# Designing a nanobody against ribonuclease VapC

The starting design is a 116-residue nanobody (VHH), and the modelling finds no convincing way for it to sit on its target, ribonuclease VapC from Pseudomonadota. Every structure and binding outcome here is a prediction, with no measured affinity behind it.

Target sequence: MRYVDTSVLLAYLTPEAGSLAAETFMVSSGEPLAISSWTEVELLSALGVKIRTRQLSKVSAHDVVDTYSRIVSPHLHRIDVDDADHRQAVILLEGWRTTLRASDGLHLAIAAAHEATVFTFDRGMASAGAMLGIPVQLLA

Starting nanobody: QVQLQESGGGLVQPGGSLRLSCAASGDISNAVYMGWYRQSPGKQRELVATILRSGIPIHVYSVKGRFTISRENAKNAWYLQMNSLKPEDTGVYYCHAYFSDGTESWGQGTQVTVSS

Computed backbone of the complex, before any changes:
Amino acid sequence: MRYVDTSVLLAYLTPEAGSLAAETFMVSSGEPLAISSWTEVELLSALGVKIRTRQLSKVSAHDVVDTYSRIVSPHLHRIDVDDADHRQAVILLEGWRTTLRASDGLHLAIAAAHEATVFTFDRGMASAGAMLGIPVQLLA
Amino acid sequence: QVQLQESGGGLVQPGGSLRLSCAASGDISNAVYMGWYRQSPGKQRELVATILRSGIPIHVYSVKGRFTISRENAKNAWYLQMNSLKPEDTGVYYCHAYFSDGTESWGQGTQVTVSS
Repeated sequence: MRYVDTSVLLAYLTPEAGSLAAETFMVSSGEPLAISSWTEVELLSALGVKIRTRQLSKVSAHDVVDTYSRIVSPHLHRIDVDDADHRQAVILLEGWRTTLRASDGLHLAIAAAHEATVFTFDRGMASAGAMLGIPVQLLA
Repeated sequence: QVQLQESGGGLVQPGGSLRLSCAASGDISNAVYMGWYRQSPGKQRELVATILRSGIPIHVYSVKGRFTISRENAKNAWYLQMNSLKPEDTGVYYCHAYFSDGTESWGQGTQVTVSS
């Protein structure tokens, strides 16, 4: 199972430097692509940031949401987040050996519980995965 | 309501190319996304490619690198360039548009047949 980090999903749905790499990954053959309910929350939050920083109009953000729900998400395995995932994220952050933020710790906890490899543009998440023994692949 | 008409289908040998066109009866600049679906014999209609209002294309795995979707808002049209065609690409191809008011439009379909 391939767990798609929000950074990759955002680059797939909006114009970014990584958009070509994101498309290449999202359409590649292999194990099923997955996201979580946490990923969807972060997607909406990131669209809000793009609106406030004038990178995206509100109309275009609604277009992204419609496209995600009608075209993209039907082909993704959607993982529900539960309290066990939150407890595991606390364990992963304990000891302060990584630069993980809470949101990234939750992604790693979910992916580990489903034996998934995380795919991300975030170098900090990739480094944390290596240190914690959780498979994380950095996309370039 | 916007009406859609496909053209450019036909019979082609494996490895050949076709270009499908979809002509709309009205302005497509407000389409949220527009695309191409296909229905192979004995199968359900499936997405082939779509293009967002922003211009970002989405292609399914089986056509990635062989097919290219594009749009021309000034002509109320979008296109599917199909290269390196395979027998499994045989089917009826439908153009489709989804608009911001929640309405959708479908074309009548154009036949694509890939055989030696």

Residues are numbered sequentially along each chain, not by an antibody scheme. Each variant is built on the best design so far, called the reference, and compared with it.

## 1. What does S54L/I56M do to the starting design?

Predicted binding is greatly improved, and this variant becomes the reference. The nanobody now has a defined pose: in CDR2, Leu54 rests against the target's Leu56 and Ser60, while Met56 lies along the target's loop residues Thr14 and Pro15. A larger nonpolar group at 54 and a longer, flexible one at 56 plausibly suit this surface, though their shares of the gain cannot be separated.

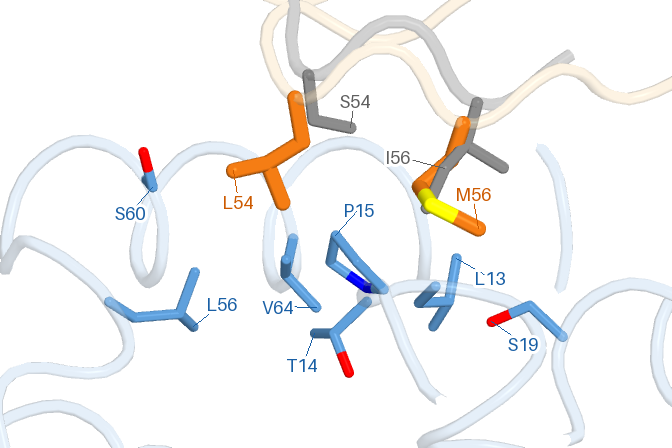
S54L/I56M, with old side chains in gray, new ones in orange and target residues in blue, including Thr14, Pro15, Leu56 and Ser60. Dashes in these pictures mark polar contacts in a single prediction; a bond that most other predictions lack is treated as absent in the text.

## 2. How does L54F compare?

It ranks far lower, so Leu54 stays. Leucine touches the target's Leu56 and Ser60, whereas with phenylalanine the nanobody has no reliable pose. Both side chains are hydrophobic, which suggests that the rigid ring is the wrong size or shape.

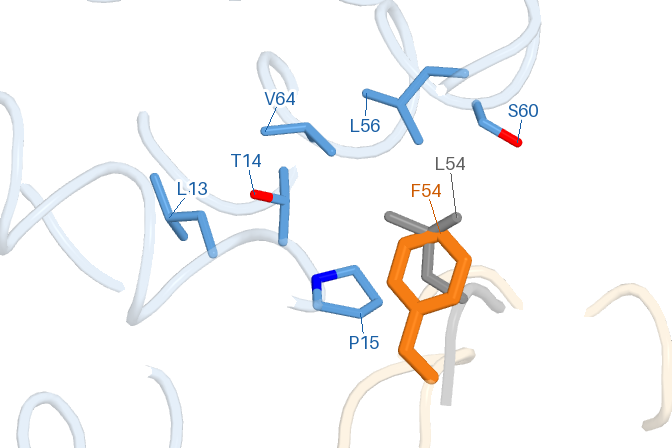
L54F beside target residues Pro15, Leu56, Ser60 and Val64.

## 3. What happens with E104L?

The change is expected to hurt badly and is dropped. Glu104 in CDR3 forms a salt bridge with the target's Arg70, which leucine only grazes. The nanobody's Tyr33 also loses its hydrogen bond to Arg70. Tyr98 gains one, but that apparently cannot make up for removing the arginine's negative partner.

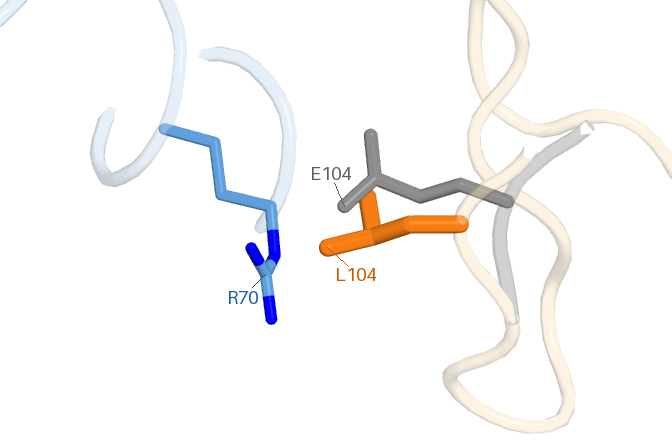
E104L beside the target's Arg70.

## 4. What comes of L54F/Y98E?

Predicted binding is sharply reduced, and the reference stands. Tyr98 in CDR3 normally lies against the target's Asp66 and Arg70, but this variant has no dependable pose. L54F has that effect by itself, so little can be learned here about glutamate at 98.

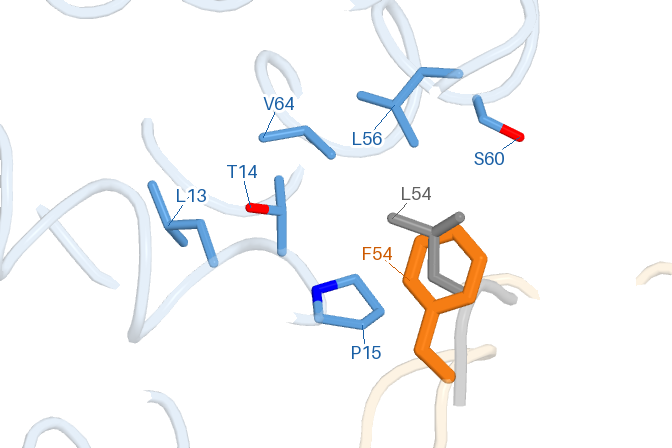
The L54F change beside target residues Pro15, Leu56, Ser60 and Val64.

## 5. Where does P57K rank?

It ranks higher and becomes the reference. Pro57 in CDR2 only brushes the target's Glu23, and lysine brushes Glu23 and Tyr12. Such faint contacts do not explain the gain. A positive charge near Glu23 or a freer backbone might contribute, but no salt bridge appears.

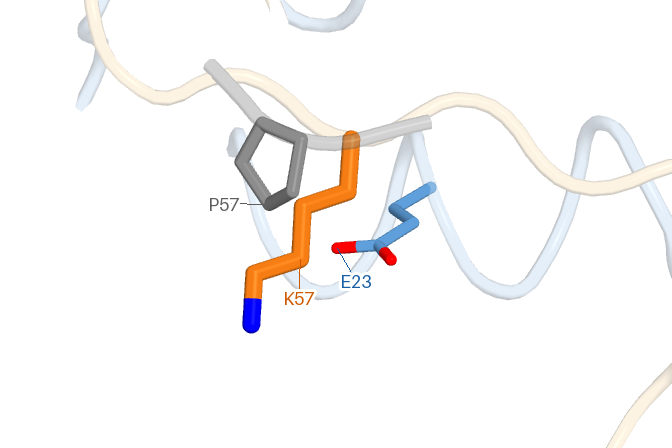
P57K beside the target's Glu23.

## 6. What is the effect of I58F?

It is predicted to diminish binding greatly, so Ile58 stays. This CDR2 isoleucine touches the target's Tyr12 and Ile71; phenylalanine keeps Ile71 but trades Tyr12 for His75. The nanobody's Leu47 and Thr50 pick up His75 and Ile71, respectively, while its Met56 leaves Leu13, Thr14 and Pro15 for Tyr12. The ring seems to shift CDR2 off a patch worth more than the new contacts.

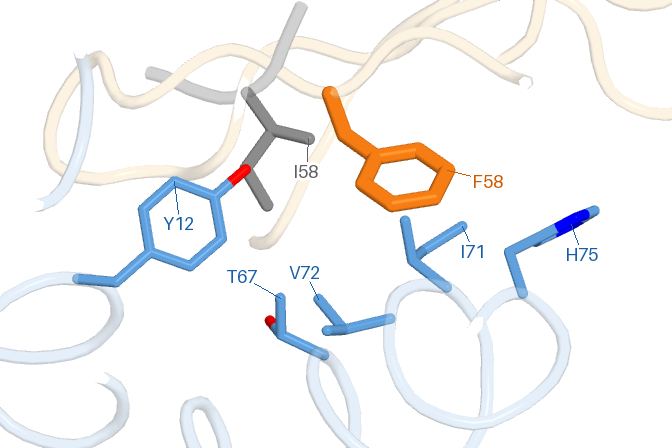
I58F among target residues Tyr12, Ile71, Val72 and His75.

## 7. How does L52M/S100R fare?

The pair is predicted to boost binding, and both changes enter the reference. Met52 in CDR2 keeps leucine's contacts with the target's Leu13 and Thr67 and adds Val64. In CDR3, where Ser100 makes no lasting contact, arginine leans on the target's Val59 and forms a salt bridge with Asp63.

Meanwhile, the nanobody's Arg53 gives up its own bridge to Asp63, and Leu54 loses the target's Pro15. Either the extra packing or the relocated charge pair could account for the gain.

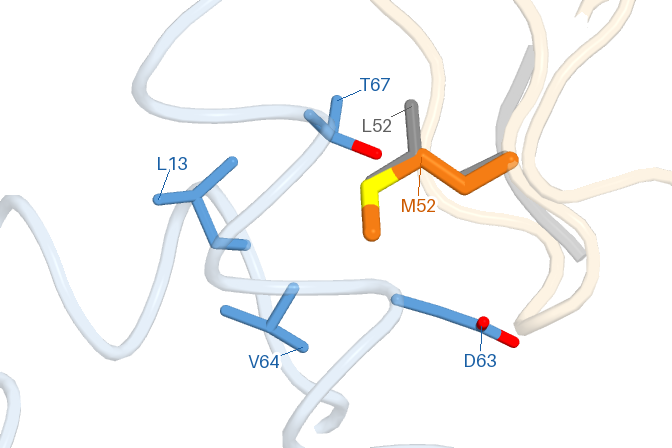
The L52M change among target residues Leu13, Asp63, Val64 and Thr67.

## 8. What does M34T/F99W do?

Predicted binding is essentially unchanged, and neither change is kept. Position 34 in CDR1 and position 99 in CDR3 make no consistent target contact before or after, which probably explains the tolerance. Elsewhere, the nanobody's Thr50 and Lys64 gain contacts with Ile71 and Ser28, respectively, while Leu54 loses the target's Leu56.

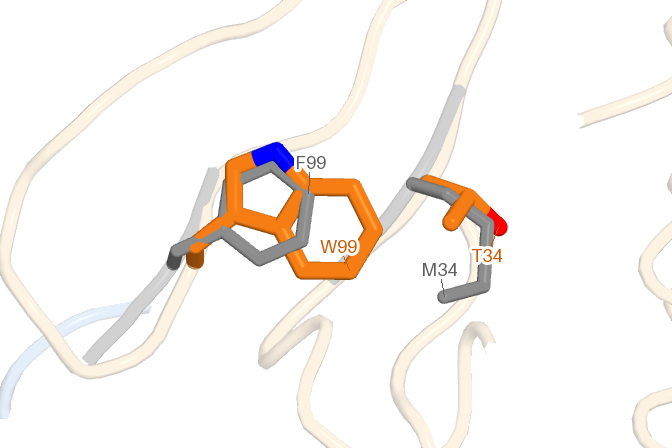
M34T/F99W, with no target residue near enough to draw.

## 9. What follows from M52V/Y98R?

The variant ranks far lower and is set aside. The shorter Val52 retains the target's Thr67 but loses Leu13 and Val64. Arg98 keeps tyrosine's packing and adds a salt bridge to Asp66, yet brings its positive charge close to the target's Arg70. The nanobody's Tyr33 loses its hydrogen bond to Arg70, while Leu54 regains Pro15. Lost packing, charge repulsion or both may be responsible.

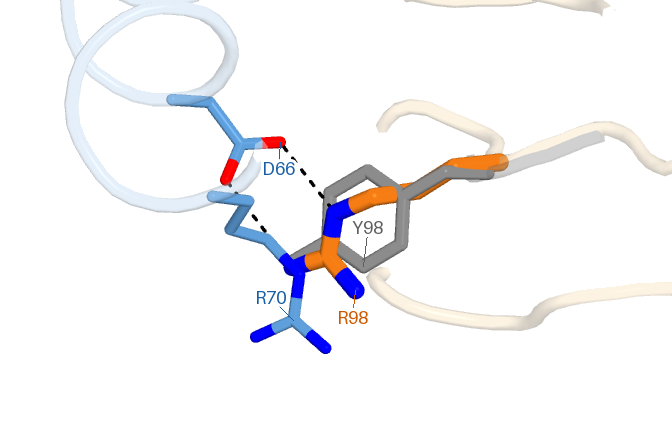
The Y98R change beside the target's Asp66 and Arg70.

## 10. What is the result of R53N?

It ranks about level with the reference, which keeps Arg53. Arginine and asparagine at this CDR2 position both just skim the target's Asp63. With Arg100 now supplying that salt bridge, the charge at 53 appears dispensable.

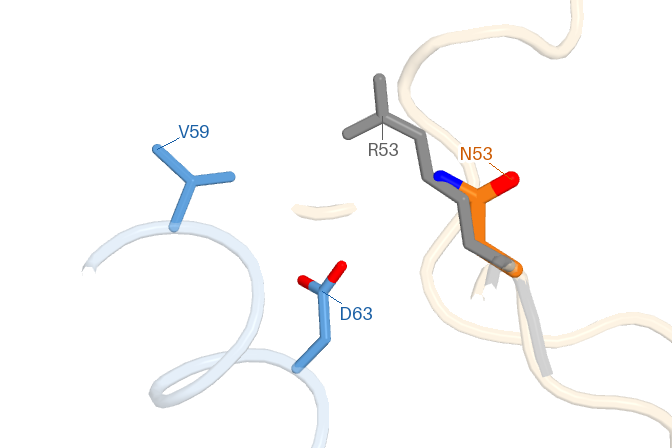
R53N near the target's Val59 and Asp63.

## 11. How does H59E/R100W turn out?

Predicted binding is much reduced, and both changes are dropped. No trustworthy pose remains. Tryptophan cannot reproduce Arg100's salt bridge to the target's Asp63. In CDR2, His59 lightly touches the target's Glu23 and Val27, so glutamate there could face a like charge. Either change might be the cause.

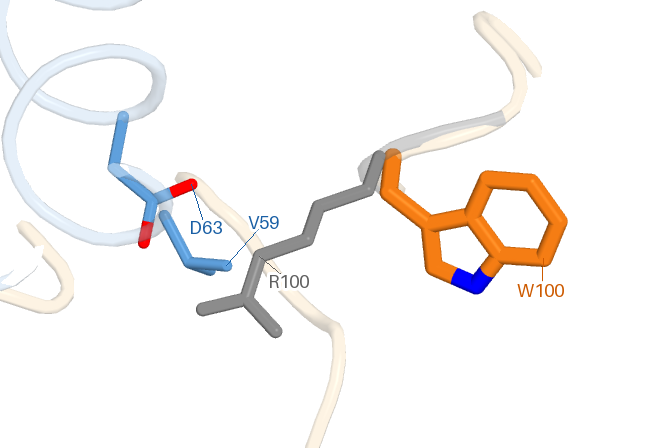
R100W, with the variant laid onto the earlier design's pose, beside the target's Val59 and Asp63.

## 12. What happens with M56T?

It is expected to hurt considerably, so Met56 stays. Methionine spans the target's Leu13, Thr14 and Pro15, while threonine reaches only Leu13, and the nanobody's Met52 loses Leu13. Leu54 gains Pro15 and His59 gains a hydrogen bond to Glu23, but these evidently do not compensate. This stretch of the target seems to favor methionine's long, unbranched chain.

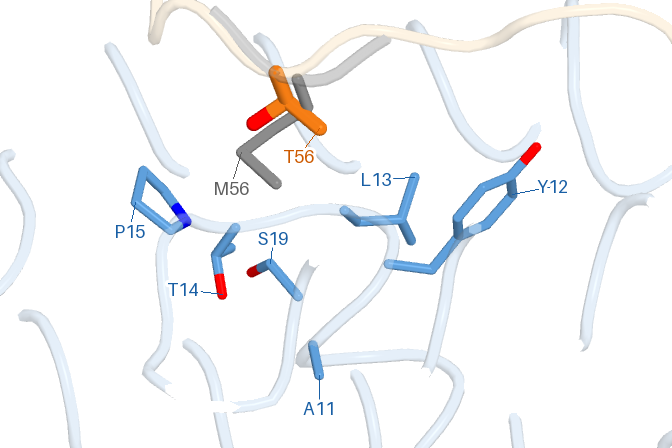
M56T beside target residues Tyr12, Leu13, Thr14 and Pro15.

## 13. Where does D101S rank?

It ranks about the same and is not carried forward. Neither aspartate nor serine at this CDR3 position stays in contact with the target, so the lost charge probably has little bearing on the interface.

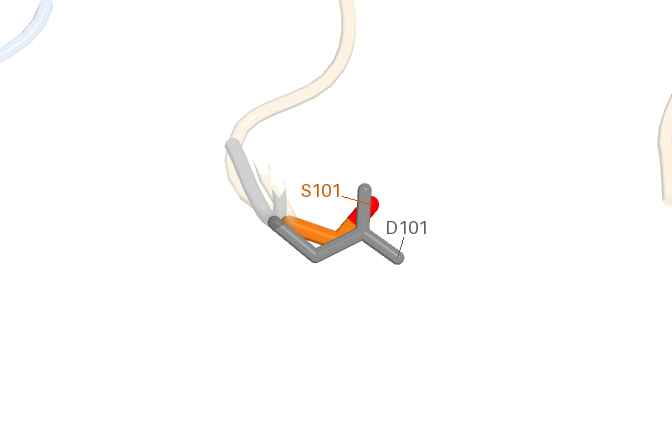
D101S, with no target residue close enough to show.

## 14. What comes of M56I/I58V?

The pair is predicted to diminish binding greatly, and the reference stands. Ile56 touches the same target residues as methionine, Leu13, Thr14 and Pro15, though the nanobody's Met52 again loses Leu13. Val58, one carbon shorter than isoleucine, keeps Tyr12 but no longer reaches Ile71. That gap may matter, as may the branching at 56, which isoleucine shares with threonine.

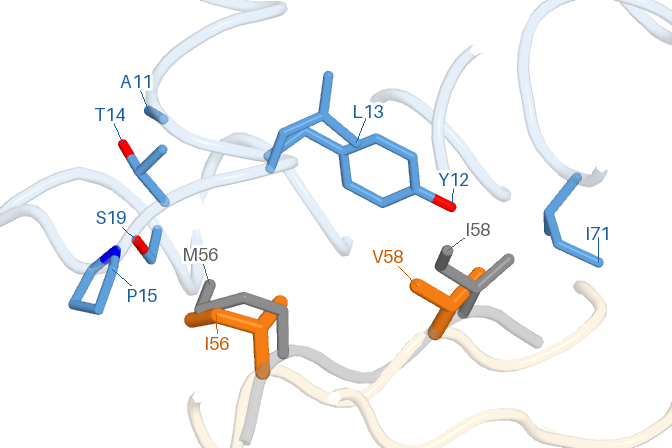
M56I/I58V among target residues Tyr12, Leu13, Thr14, Pro15 and Ile71.

## 15. How does Y98E/R100K compare?

It ranks far lower and is discarded. The modelling cannot place this nanobody with confidence. Glutamate removes the ring lying against the target's Asp66 and Arg70 and could be repelled by Asp66. Lysine keeps a positive charge but may engage Asp63 less well than arginine does. The two effects cannot be told apart.

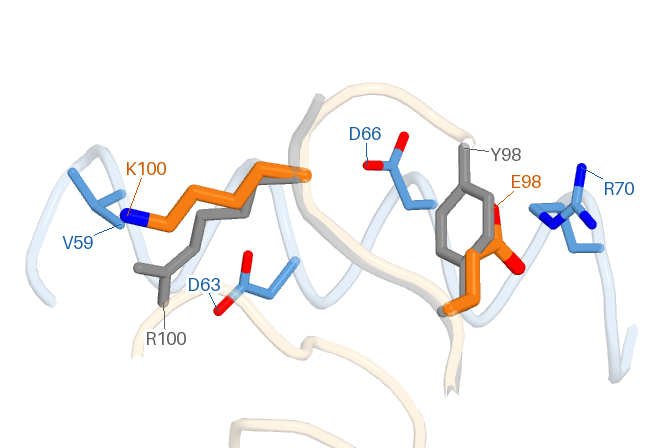
Y98E/R100K, with the variant laid onto the earlier design's pose, near the target's Val59, Asp63, Asp66 and Arg70.

## 16. What is the effect of Y98W/R100Y?

Predicted binding is strongly reduced, and neither change is kept. Again there is no reliable pose. Tyrosine at 100 lacks the charge to pair with the target's Asp63, and tryptophan at 98 may fit poorly against Asp66 and Arg70. Neither is tested alone.

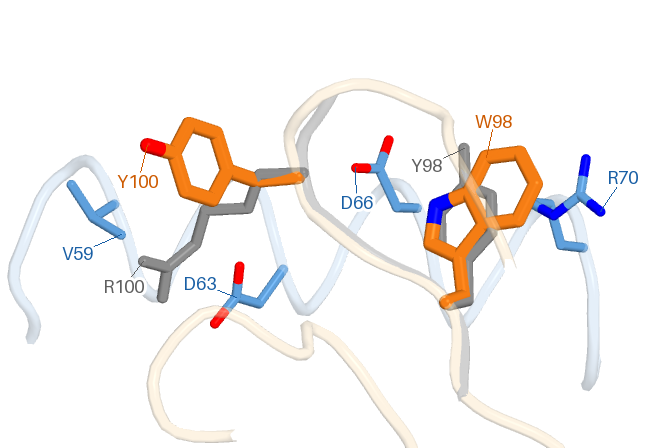
Y98W/R100Y near the target's Val59, Asp63, Asp66 and Arg70.

## 17. What does T50I/H59W do?

Predicted binding is about unchanged, so the reference stays. In CDR2, Ile50 turns threonine's glancing touch on the target's Ile71 into firm packing. Trp59 replaces histidine's light contacts with Glu23 and Val27 by packing against Glu23 and hydrogen-bonding to it. The contacts do not explain why these additions bring no gain.

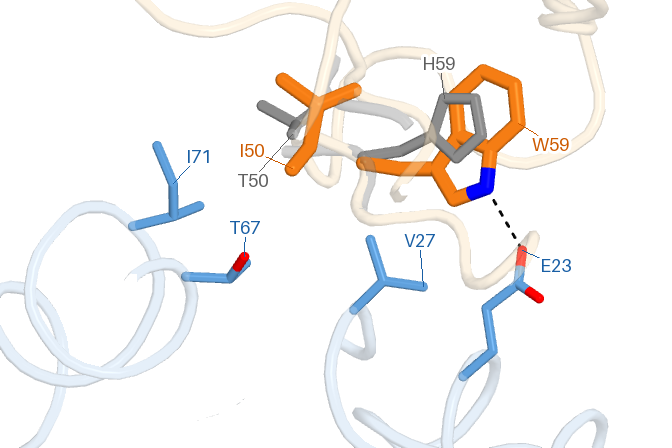
T50I/H59W beside target residues Glu23, Val27, Thr67 and Ile71.

## What does this target want from a binder?

The best design is variant 7, carrying L52M/S54L/I56M/P57K/S100R. It ranks far higher than the start and has a confidently predicted interface.

Final sequence: QVQLQESGGGLVQPGGSLRLSCAASGDISNAVYMGWYRQSPGKQRELVATIMRLGMKIHVYSVKGRFTISRENAKNAWYLQMNSLKPEDTGVYYCHAYFRDGTESWGQGTQVTVSS

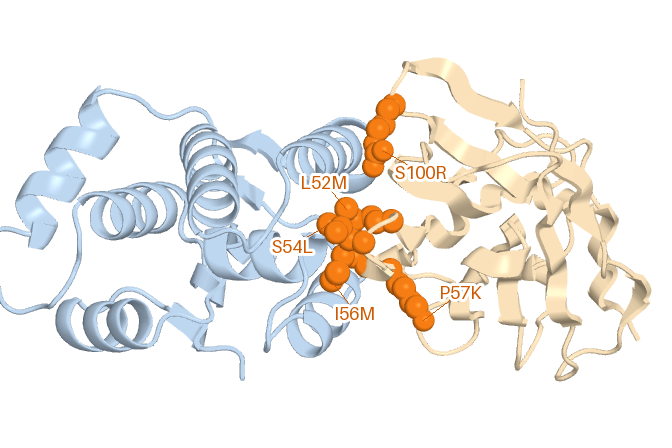
The final complex, with the target in pale blue, the nanobody in pale orange and side chains that differ from the start as orange spheres.

The predictions favor closely fitting, nonaromatic hydrophobic side chains in CDR2: Met52 against the target's Leu13, Val64 and Thr67, Leu54 against Leu56, Met56 along Leu13 to Pro15, and Ile58 against Tyr12 and Ile71. Lysine is preferred to proline at 57, for unclear reasons.

They also favor complementary charges in CDR3, with Arg100 paired to the target's Asp63 and Glu104 to Arg70. The nanobody's Tyr98 lies against Asp66 and Arg70, and its Tyr33 hydrogen-bonds to Arg70. Every variant replacing Tyr98 or Arg100 ranks far lower, although each carries a second change. Framework residues Tyr61 and Lys64 extend the interface over the target's Val27 to Gly30, but they are untested.

The changes to avoid, by these predictions, are phenylalanine at 54 or 58, threonine at 56 and leucine at 104. Shortening 52 or 58 is also suspect, on evidence from paired changes. The substitutions tried at 34, 50, 53, 99 and 101, like tryptophan at 59, bring no predicted gain.